Nanobody substitutions against a DUF3168 domain-containing protein

The starting design is a nanobody that sits across a helical face and the neighbouring loops of its target, a DUF3168 domain-containing protein from Pseudomonadota. All structures and outcomes here are model predictions, and experiments might show something different.

Target: MTNASFALQSAVFAALCADETMQSLVGVPPRLYDAVPPNPVFPYAVLGDGSETNAGTATEESSEHILTLTAWSQNGGHAESKSIADAIRFRLNNATLSLDGHALVDLRFVDCDYARQTDGETYSAKLRFRAVTEPI

Starting nanobody: EVQLAESGGGLVEPGGSLRLSCAASGRTISSLFMGWGRQAPGKQRELVATITDSGDTYYVDSVKGRFTISRDNAKNTVYLQMNSLKPEDTAVYYCNAFRLPGDYPIDDSWGQGTQVTVSS

Backbone model:
């Protein structure tokens, strides 16, 4: 039995792995991680922390998810991390994905936060998505 | 460690079909995400199809609707059914295994590949 949050994460991972733009930006297979390996090769993206809350009504079961992905880059500015963020947003916003044991009702881009890290060399783009799932 | 052996490639006419097989050994694939990639001459390898451990499938746009990835965990085998083949599909095809989302890819699991040639 796959819970909704894990089913959502698995579907997102598989969809991004098959995306041509992601492959051109973060490798083949794309460097998409839950747990970042030691000494990672840049650029890469991380499936970050999220949340799942009850969004059901008296008559319908539903869950709301916040899903975070962060792109990491060391290529002399914000351009690479922004390109990765655009690819993630394009693939996932309003996407139709198959979740094991659940229906994906909605998947929407919320925002993206761009940052230069304190080391002066590392750039990040942190995307948030809102998803709504229902049991089947 | 998983070892992968691709087979089923060949020469076909445009519009034709081929079915590729990827036999896995060394470990079971039932808990792994599996994929098919390809590398055309002078181009980088691209992953064209992915199947999750639960059987959900994802494809790049260039093959969507024409290619079907499937798995048979009892035979420890992954397949790629390729229909409506085009000259642009000419490449060496490789299968690949990777763990559940967030794990390291199993990059060294790529096999030697099988050649697919679509004559124009």
């Amino acid at each position: 039995m796959t819970n909704a949050s894990f089913a959502l994460q698995s579907a997102v991972f598989a969809a991004l792995c098959a995306d041509e733009t992601m492959q051109s930006l973060v490798g083949v297979p794309p460097r998409l991680y839950d747990a970042v390996p030691p000494n990672p090769v840049f650029p890469y993206a991380v499936l970050g922390d999220g949340s799942e809350t009850n969004a059901g009504t008296a008559t319908e079961e539903s869950s709301e998810h916040i899903l975070t992905l962060t792109a990491w880059s060391q290529n002399g500015g914000h351009a690479e991390s922004k390109s990765i963020a655009d690819a993630i947003r394009f693939r996932l916003n309003n996407a139709t994905l198959s979740l094991d044991g659940h229906a994906l009702v909605d998947l929407r881009f919320v925002d993206c936060d761009y940052a230069r890290q304190t080391d002066g060399e590392t750039y990040s783009a942190k995307l948030r998505f809102r998803a709504v799932t229902e049991p089947i | 460690e998983v070892q992968l052996a691709e087979s089923g490639g060949g020469l076909v006419e445009p519009g034709g079909s081929l079915r590729l097989s990827c036999a896995a050994s060394g470990r079971t694939i039932s808990s792994l995400f599996m994929g098919w990639g390809r590398q055309a001459p002078g181009k980088q390898r691209e992953l064209v199809a992915t199947i999750t451990d639960s059987g959900d499938t994802y494809y790049v746009d260039s093959v969507k609707g024409r290619f079907t990835i499937s798995r048979d965990n009892a035979k420890n085998t992954v397949y790629l059914q390729m229909n409506s083949l085009k000259p642009e599909d000419t490449a060496v095809y490789y299968c690949n295994a990777f763990r559940l989302p967030g794990d390291y890819p199993i990059d060294d699991s790529w096999g030697q590949g099988t050649q697919v040639t679509v004559s124009s």

Numbering is sequential along each chain. The nanobody's Phe33, Phe98 and Pro101 gather around the target's helical Phe13, while its Tyr58 lies on target Ala14 and Ala15 and hydrogen-bonds to the backbone of target Ser98. Tyr104 of CDR3 rests on target Pro37.

The framework takes part too. Its Leu47 meets target Pro29 and makes a backbone hydrogen bond to target Gln23, and its Trp110 covers target Val28. Binder Val60 lies against target Glu20, with the like-charged binder Glu46 close by. Each variant is compared with its parent, the best design up to that point.

Phe33Leu/Thr52Tyr/Tyr58Gln/Asn96Trp ranks lower than the starting design. It has no reliable placement on the target, so its contacts cannot be read. Binder Thr52 and Asn96 only graze target Ala14 and Pro29, and large rings there may not fit. Glutamine at 58 also gives up the aromatic surface covering the target's alanines. The blame cannot be assigned to any one substitution.

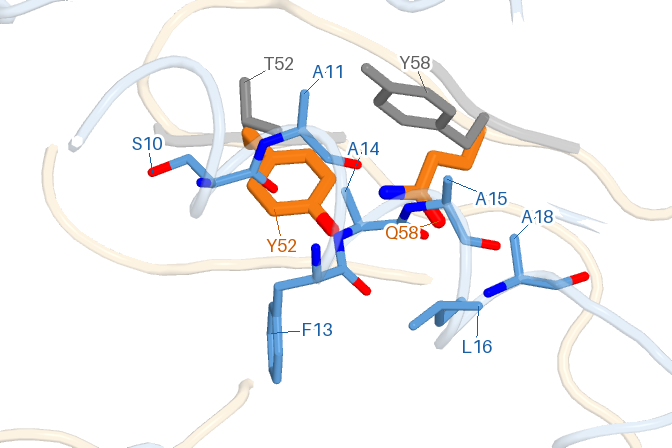
Tyr58Gln and Thr52Tyr, laid onto the parent's pose near target Ala14 and Ala15, with old side chains gray, new ones orange and target residues blue. Here and below, any dashes link polar atoms that lie close in one sampled model; the text counts only contacts that most of the models share.

Leu100Val ranks higher and becomes the parent. Neither side chain keeps a steady contact with the target, but nearby binder Phe98 now packs against target Cys17. Valine branches close to the backbone and restricts its conformations, so the gain may come indirectly from how CDR3 is held.

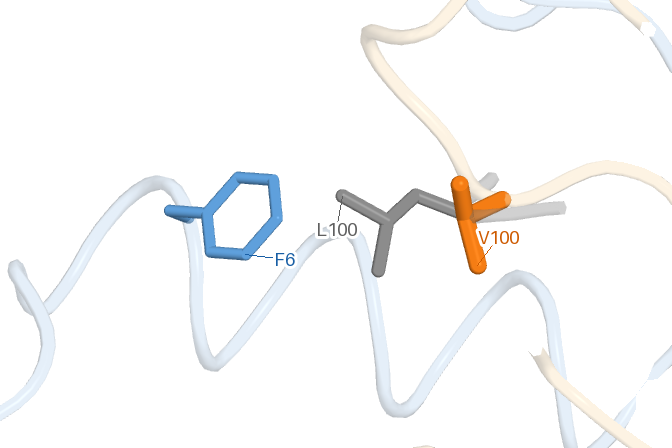
Leu100Val, shown with target Phe6.

With Pro101Leu, the design ranks far lower. In the parent this CDR3 proline rests on target Gln9 and Phe13, and with leucine the model cannot settle on a binding position. The substitution frees the backbone and adds bulk together, which this parent apparently cannot accommodate.

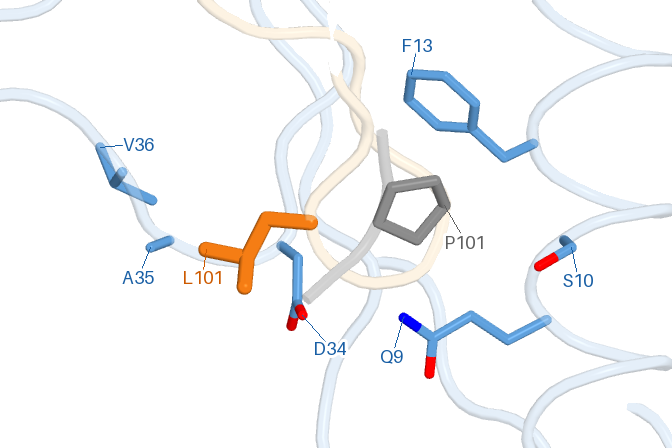
Pro101Leu, laid onto the parent's pose beside target Gln9, Ser10 and Phe13.

Phe33Leu, on its own, ranks higher and is carried forward. The CDR1 leucine touches target Phe13 and Ala14 just as the phenylalanine does, and the differences lie around it. Binder Thr50 gains a hydrogen bond to the backbone of target Ala14, and framework Leu47 and Arg45 reach target Cys17 and Val28, though binder Asp56 loses its hydrogen bond to target Ser98. A smaller hydrophobic side chain plausibly lets the nanobody settle closer to the helix.

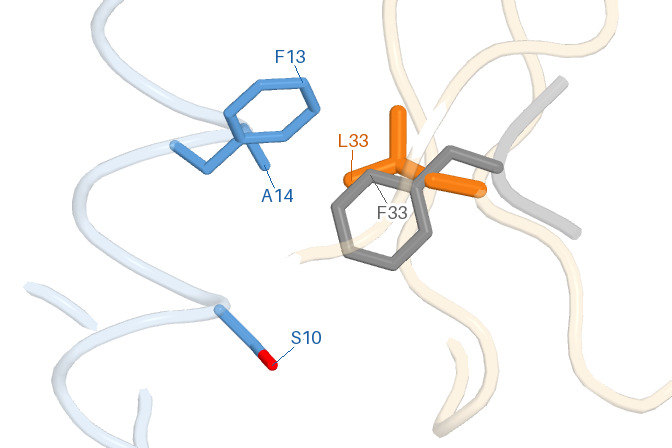
Phe33Leu, shown with target Ser10, Phe13 and Ala14.

Arg99Glu ranks about level with the parent and is not kept. Neither residue engages the target steadily, which may be why reversing the charge at this CDR3 position matters so little.

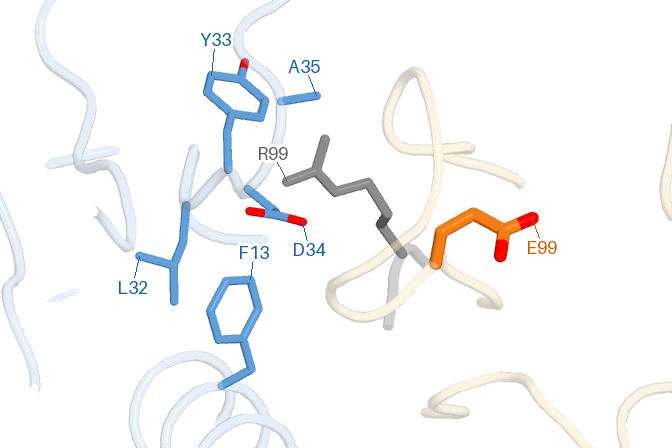
Arg99Glu, shown with target Phe13 and the Leu32 to Ala35 stretch.

Asp53Asn/Pro101Leu ranks higher, and both substitutions pass into the parent. Binder Pro101 by now touches only target Gln9, whereas leucine spreads over Phe6, Ser10 and Phe13, a partly aromatic patch that suits a hydrophobic side chain. In CDR2, Asp53 has no steady contact and the neutral asparagine just brushes target Phe6 and Ser10. Binder Arg45 lets go of target Val28.

This is the same Pro101Leu that ranked far lower before. It now has Leu33 and Asn53 for company, and either might make it acceptable, by opening space or by removing a nearby charge. The variants do not separate these possibilities.

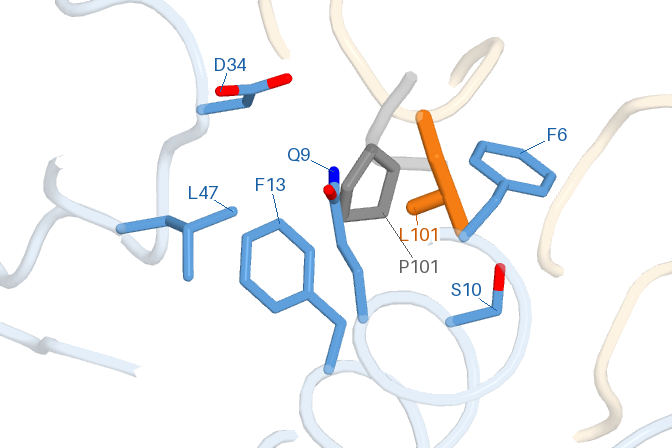
Pro101Leu, shown with target Phe6, Gln9, Ser10 and Phe13.

Asn53His/Asp56Arg/Tyr58Trp/Leu101His ranks far lower. No dependable complex emerges, so the explanation has to come from the parent. There, binder Tyr58 fits against target Ala14, Ala15 and Leu97 and bonds to the Ser98 backbone, while binder Asp56 leans on that same serine. Tryptophan is bulkier and lacks the hydroxyl, arginine reverses the neighbouring charge, and the histidines bring polar rings toward target Phe6. Any of these could contribute.

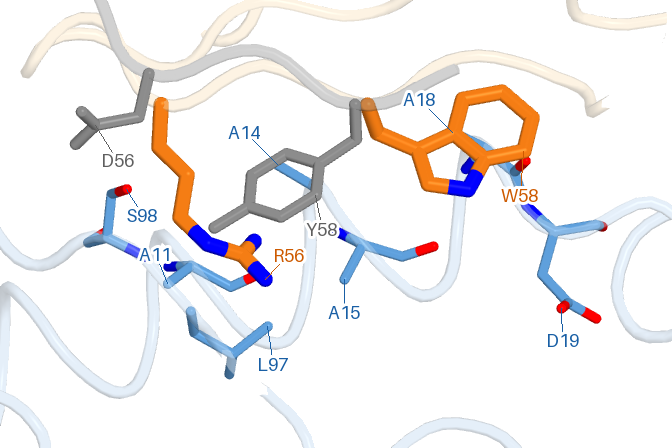
Tyr58Trp and Asp56Arg, laid onto the parent's pose near target Ala14, Ala15, Leu97 and Ser98.

Ser54Ile/Tyr58Thr/Phe98Trp/Tyr104Leu also ranks far lower, with its position on the target left uncertain. Threonine is probably too short to span the tyrosine's site at 58, and isoleucine puts a greasy group where binder Ser54 meets target Asp100. In CDR3, the ring on target Cys17 and Pro29 grows, and the ring on target Pro38 disappears. Aromatic faces pack well on proline, so that loss could matter, but it is not isolated here.

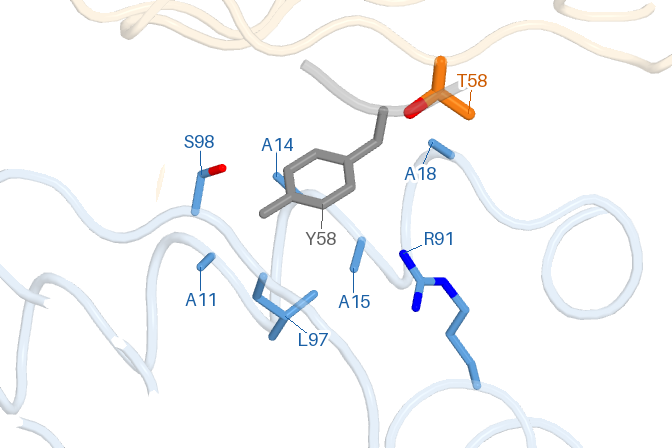
Tyr58Thr, shown with target Ala11, Ala14, Ala15, Leu97 and Ser98.

For Ser54Met/Tyr58Ser/Leu101Thr/Tyr104Ser, the ranking is far lower too, and the model finds no convincing way to dock it. Small polar residues replace the side chains covering the target's alanines, its Phe6 and Phe13 patch and its Pro38, while methionine takes the place beside target Asp100. Losing so much packing at once is a likely cause.

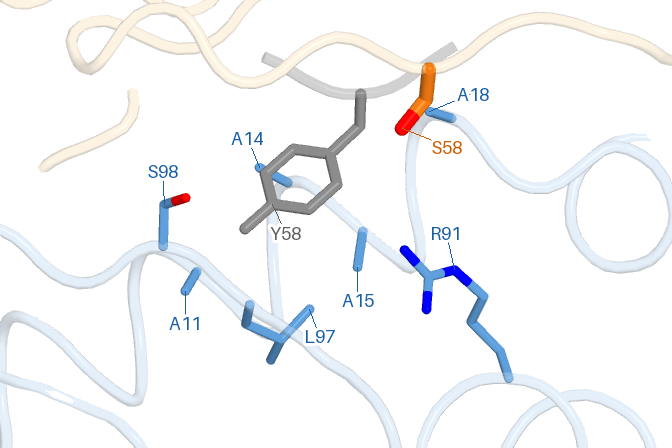
Tyr58Ser, shown with target Ala11, Ala14, Ala15, Leu97 and Ser98.

Asp56Ser/Arg99Tyr/Asp103Gly/Ile106Pro ranks higher and takes over as the parent. Where binder Arg99 has no steady partner, tyrosine packs on target Phe13 and Asp34 and hydrogen-bonds to Gln9 and Asp34. A ring with a polar tip suits this boundary between aromatic and polar surface. Binder Ser56 keeps the aspartate's packing on target Ser98 and adds a hydrogen bond to its backbone, while binder Leu101 comes off target Phe13.

Positions 103 and 106 make no steady target contact before or after, though glycine and proline could reshape CDR3. Tyr99 is the most visible gain, but this variant alone cannot apportion the credit.

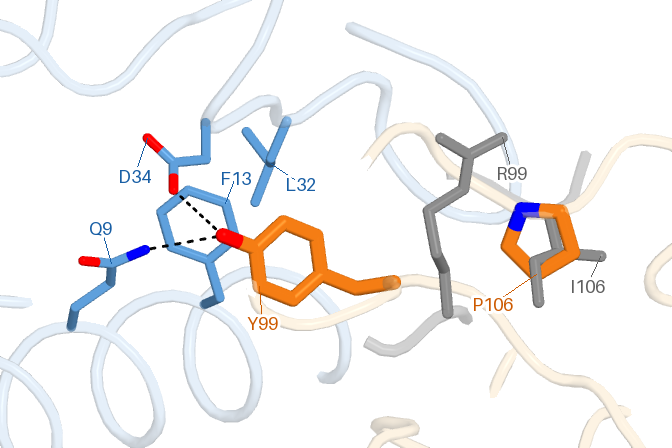
Arg99Tyr and Ile106Pro, shown with target Gln9, Phe13, Leu32 and Asp34.

Gly102Ala ranks lower. Neither residue holds a contact with the target, yet binder Pro105 loses its packing on target Tyr33. Glycine allows backbone angles that alanine disfavours, so the added methyl may shift the loop.

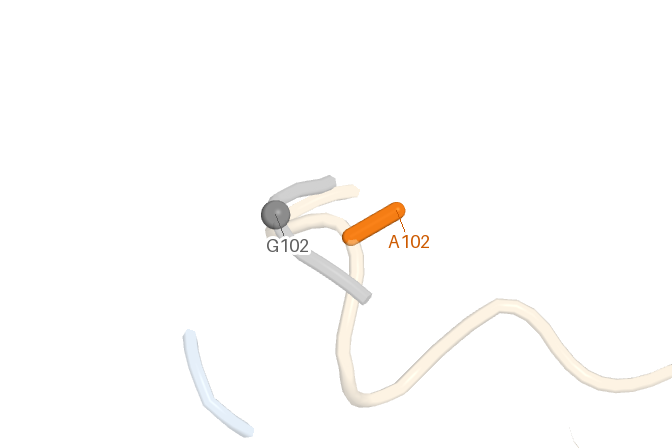
Gly102Ala, with no target residue near enough to be drawn.

Tyr99Arg/Gly102Ala ranks far lower than the parent. Arginine keeps none of the tyrosine's contacts with target Gln9, Phe13 and Asp34, and Ala102 again makes no steady contact. The losses spread further, as binder Thr52, Tyr58 and Tyr104 part from target Ser10, Ala11 and Ala35, respectively. The drop exceeds that for Gly102Ala alone, which suggests that the tyrosine helps hold the interface together.

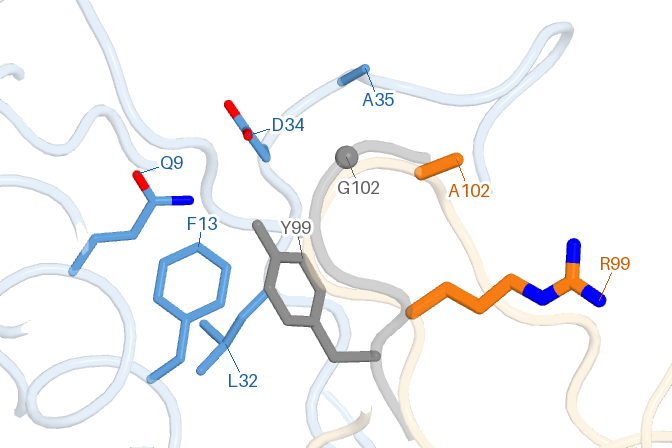
Tyr99Arg and Gly102Ala, shown with target Gln9, Phe13 and Asp34.

Leu33Val ranks far lower. Valine still touches target Ala14 and adds Ser10, and binder Arg45 and Asn53 gain packing on target Val28 and Phe6. Binder Tyr99, however, loses its hydrogen bond to target Asp34. These modest changes do not explain so large a drop. Since leucine also outranks phenylalanine, the site may need a close match in size and shape.

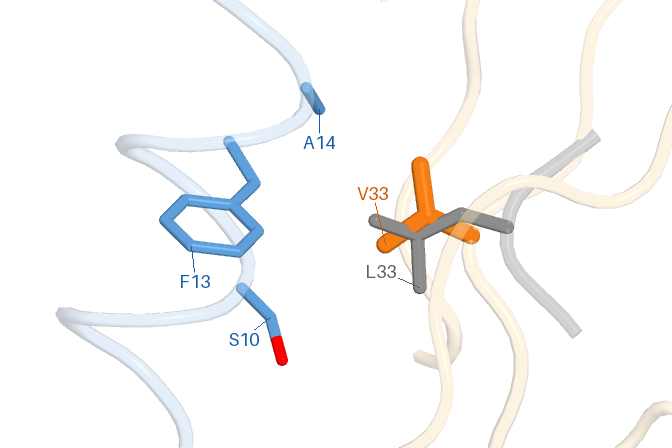
Leu33Val, shown with target Ser10, Phe13 and Ala14.

Thr57Ala/Gly102Ala ranks about the same as the parent, which stays in place. Neither position has a steady target contact before or after. Binder Tyr99 loses its hydrogen bonds to target Gln9 and Asp34 and its packing on Phe13, so the contacts do not account for the level result. Ala57 in CDR2 may offset the cost of Ala102, and those particular tyrosine contacts appear dispensable in this setting.

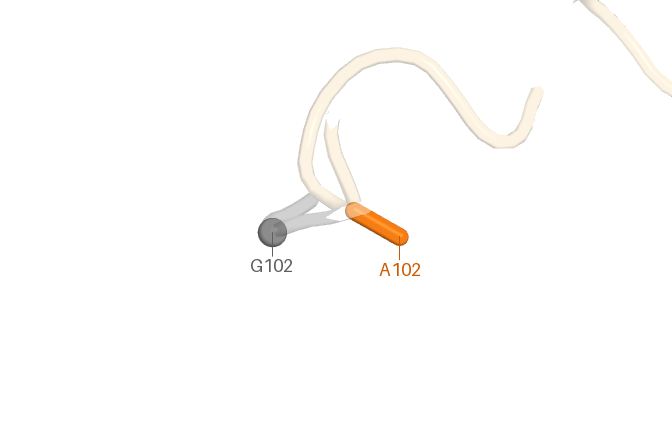
Gly102Ala, with no target residue within drawing range.

Tyr99Arg by itself ranks lower. Arginine packs on target Tyr33 in place of the tyrosine's contacts with Gln9, Phe13 and Asp34, and it forms no salt bridge with that aspartate. Binder Leu101 picks up target Ser10 and Phe13, and the backbone of binder Gly102 bonds to target Asp34. This rearrangement may cushion the loss, which is smaller than when Ala102 is also present. With the substitution isolated, tyrosine is favoured over arginine in this parent.

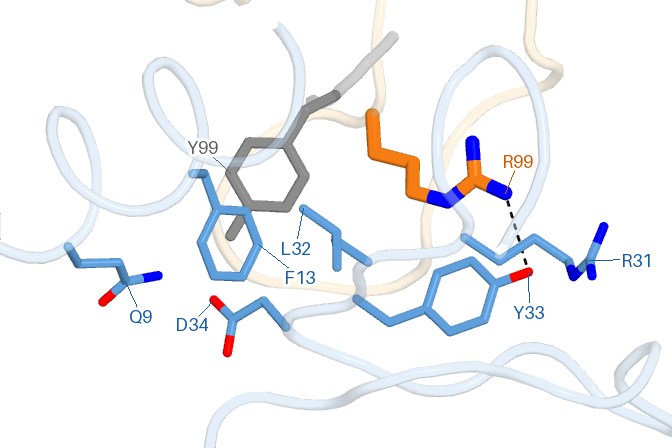
Tyr99Arg, shown with target Gln9, Phe13, Tyr33 and Asp34.

The best design overall carries Phe33Leu/Asp53Asn/Asp56Ser/Arg99Tyr/Leu100Val/Pro101Leu/Asp103Gly/Ile106Pro. It ranks far higher than the starting design, and its interface is predicted with confidence.

Final nanobody: EVQLAESGGGLVEPGGSLRLSCAASGRTISSLLMGWGRQAPGKQRELVATITNSGSTYYVDSVKGRFTISRDNAKNTVYLQMNSLKPEDTAVYYCNAFYVLGGYPPDDSWGQGTQVTVSS

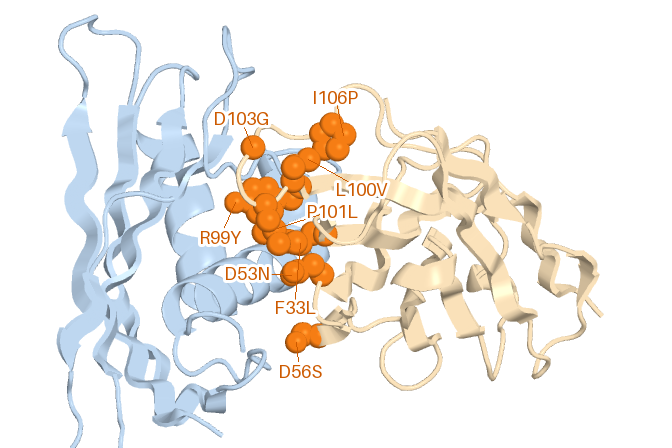
The final complex, with the target pale blue, the binder pale orange and the side chains that differ from the start as orange spheres.

For this target, the predictions favour well-fitted hydrophobic cover along the helix from Phe6 to Ala18, with hydrogen bonds at its edges. The best-supported binder choices are leucine at 33, over target Ala14, and tyrosine at 99, between target Gln9, Phe13 and Asp34. Leucine at 101 suits target Phe6, but is favoured only in a design that also has Leu33 and Asn53. Within CDR3, Val100 and Gly102 are preferred despite having no steady target contact.

In CDR2, binder Tyr58 bridges the target's alanines and its Leu97 and Ser98 loop, supported by small polar residues at 50, 52, 54 and 56. Every variant replacing Tyr58 ranks lower, though always with other substitutions present. The modelled interface is completed by binder Phe98 and Leu47 on target Cys17 and Pro29, Trp110 on target Val28 and Pro29, Pro105 on target Tyr33, and Tyr104 along target Ala35 to Pro38. The predictions argue against valine or phenylalanine at binder position 33, charged side chains in place of Tyr99, and replacing several of the interface's packing residues at once.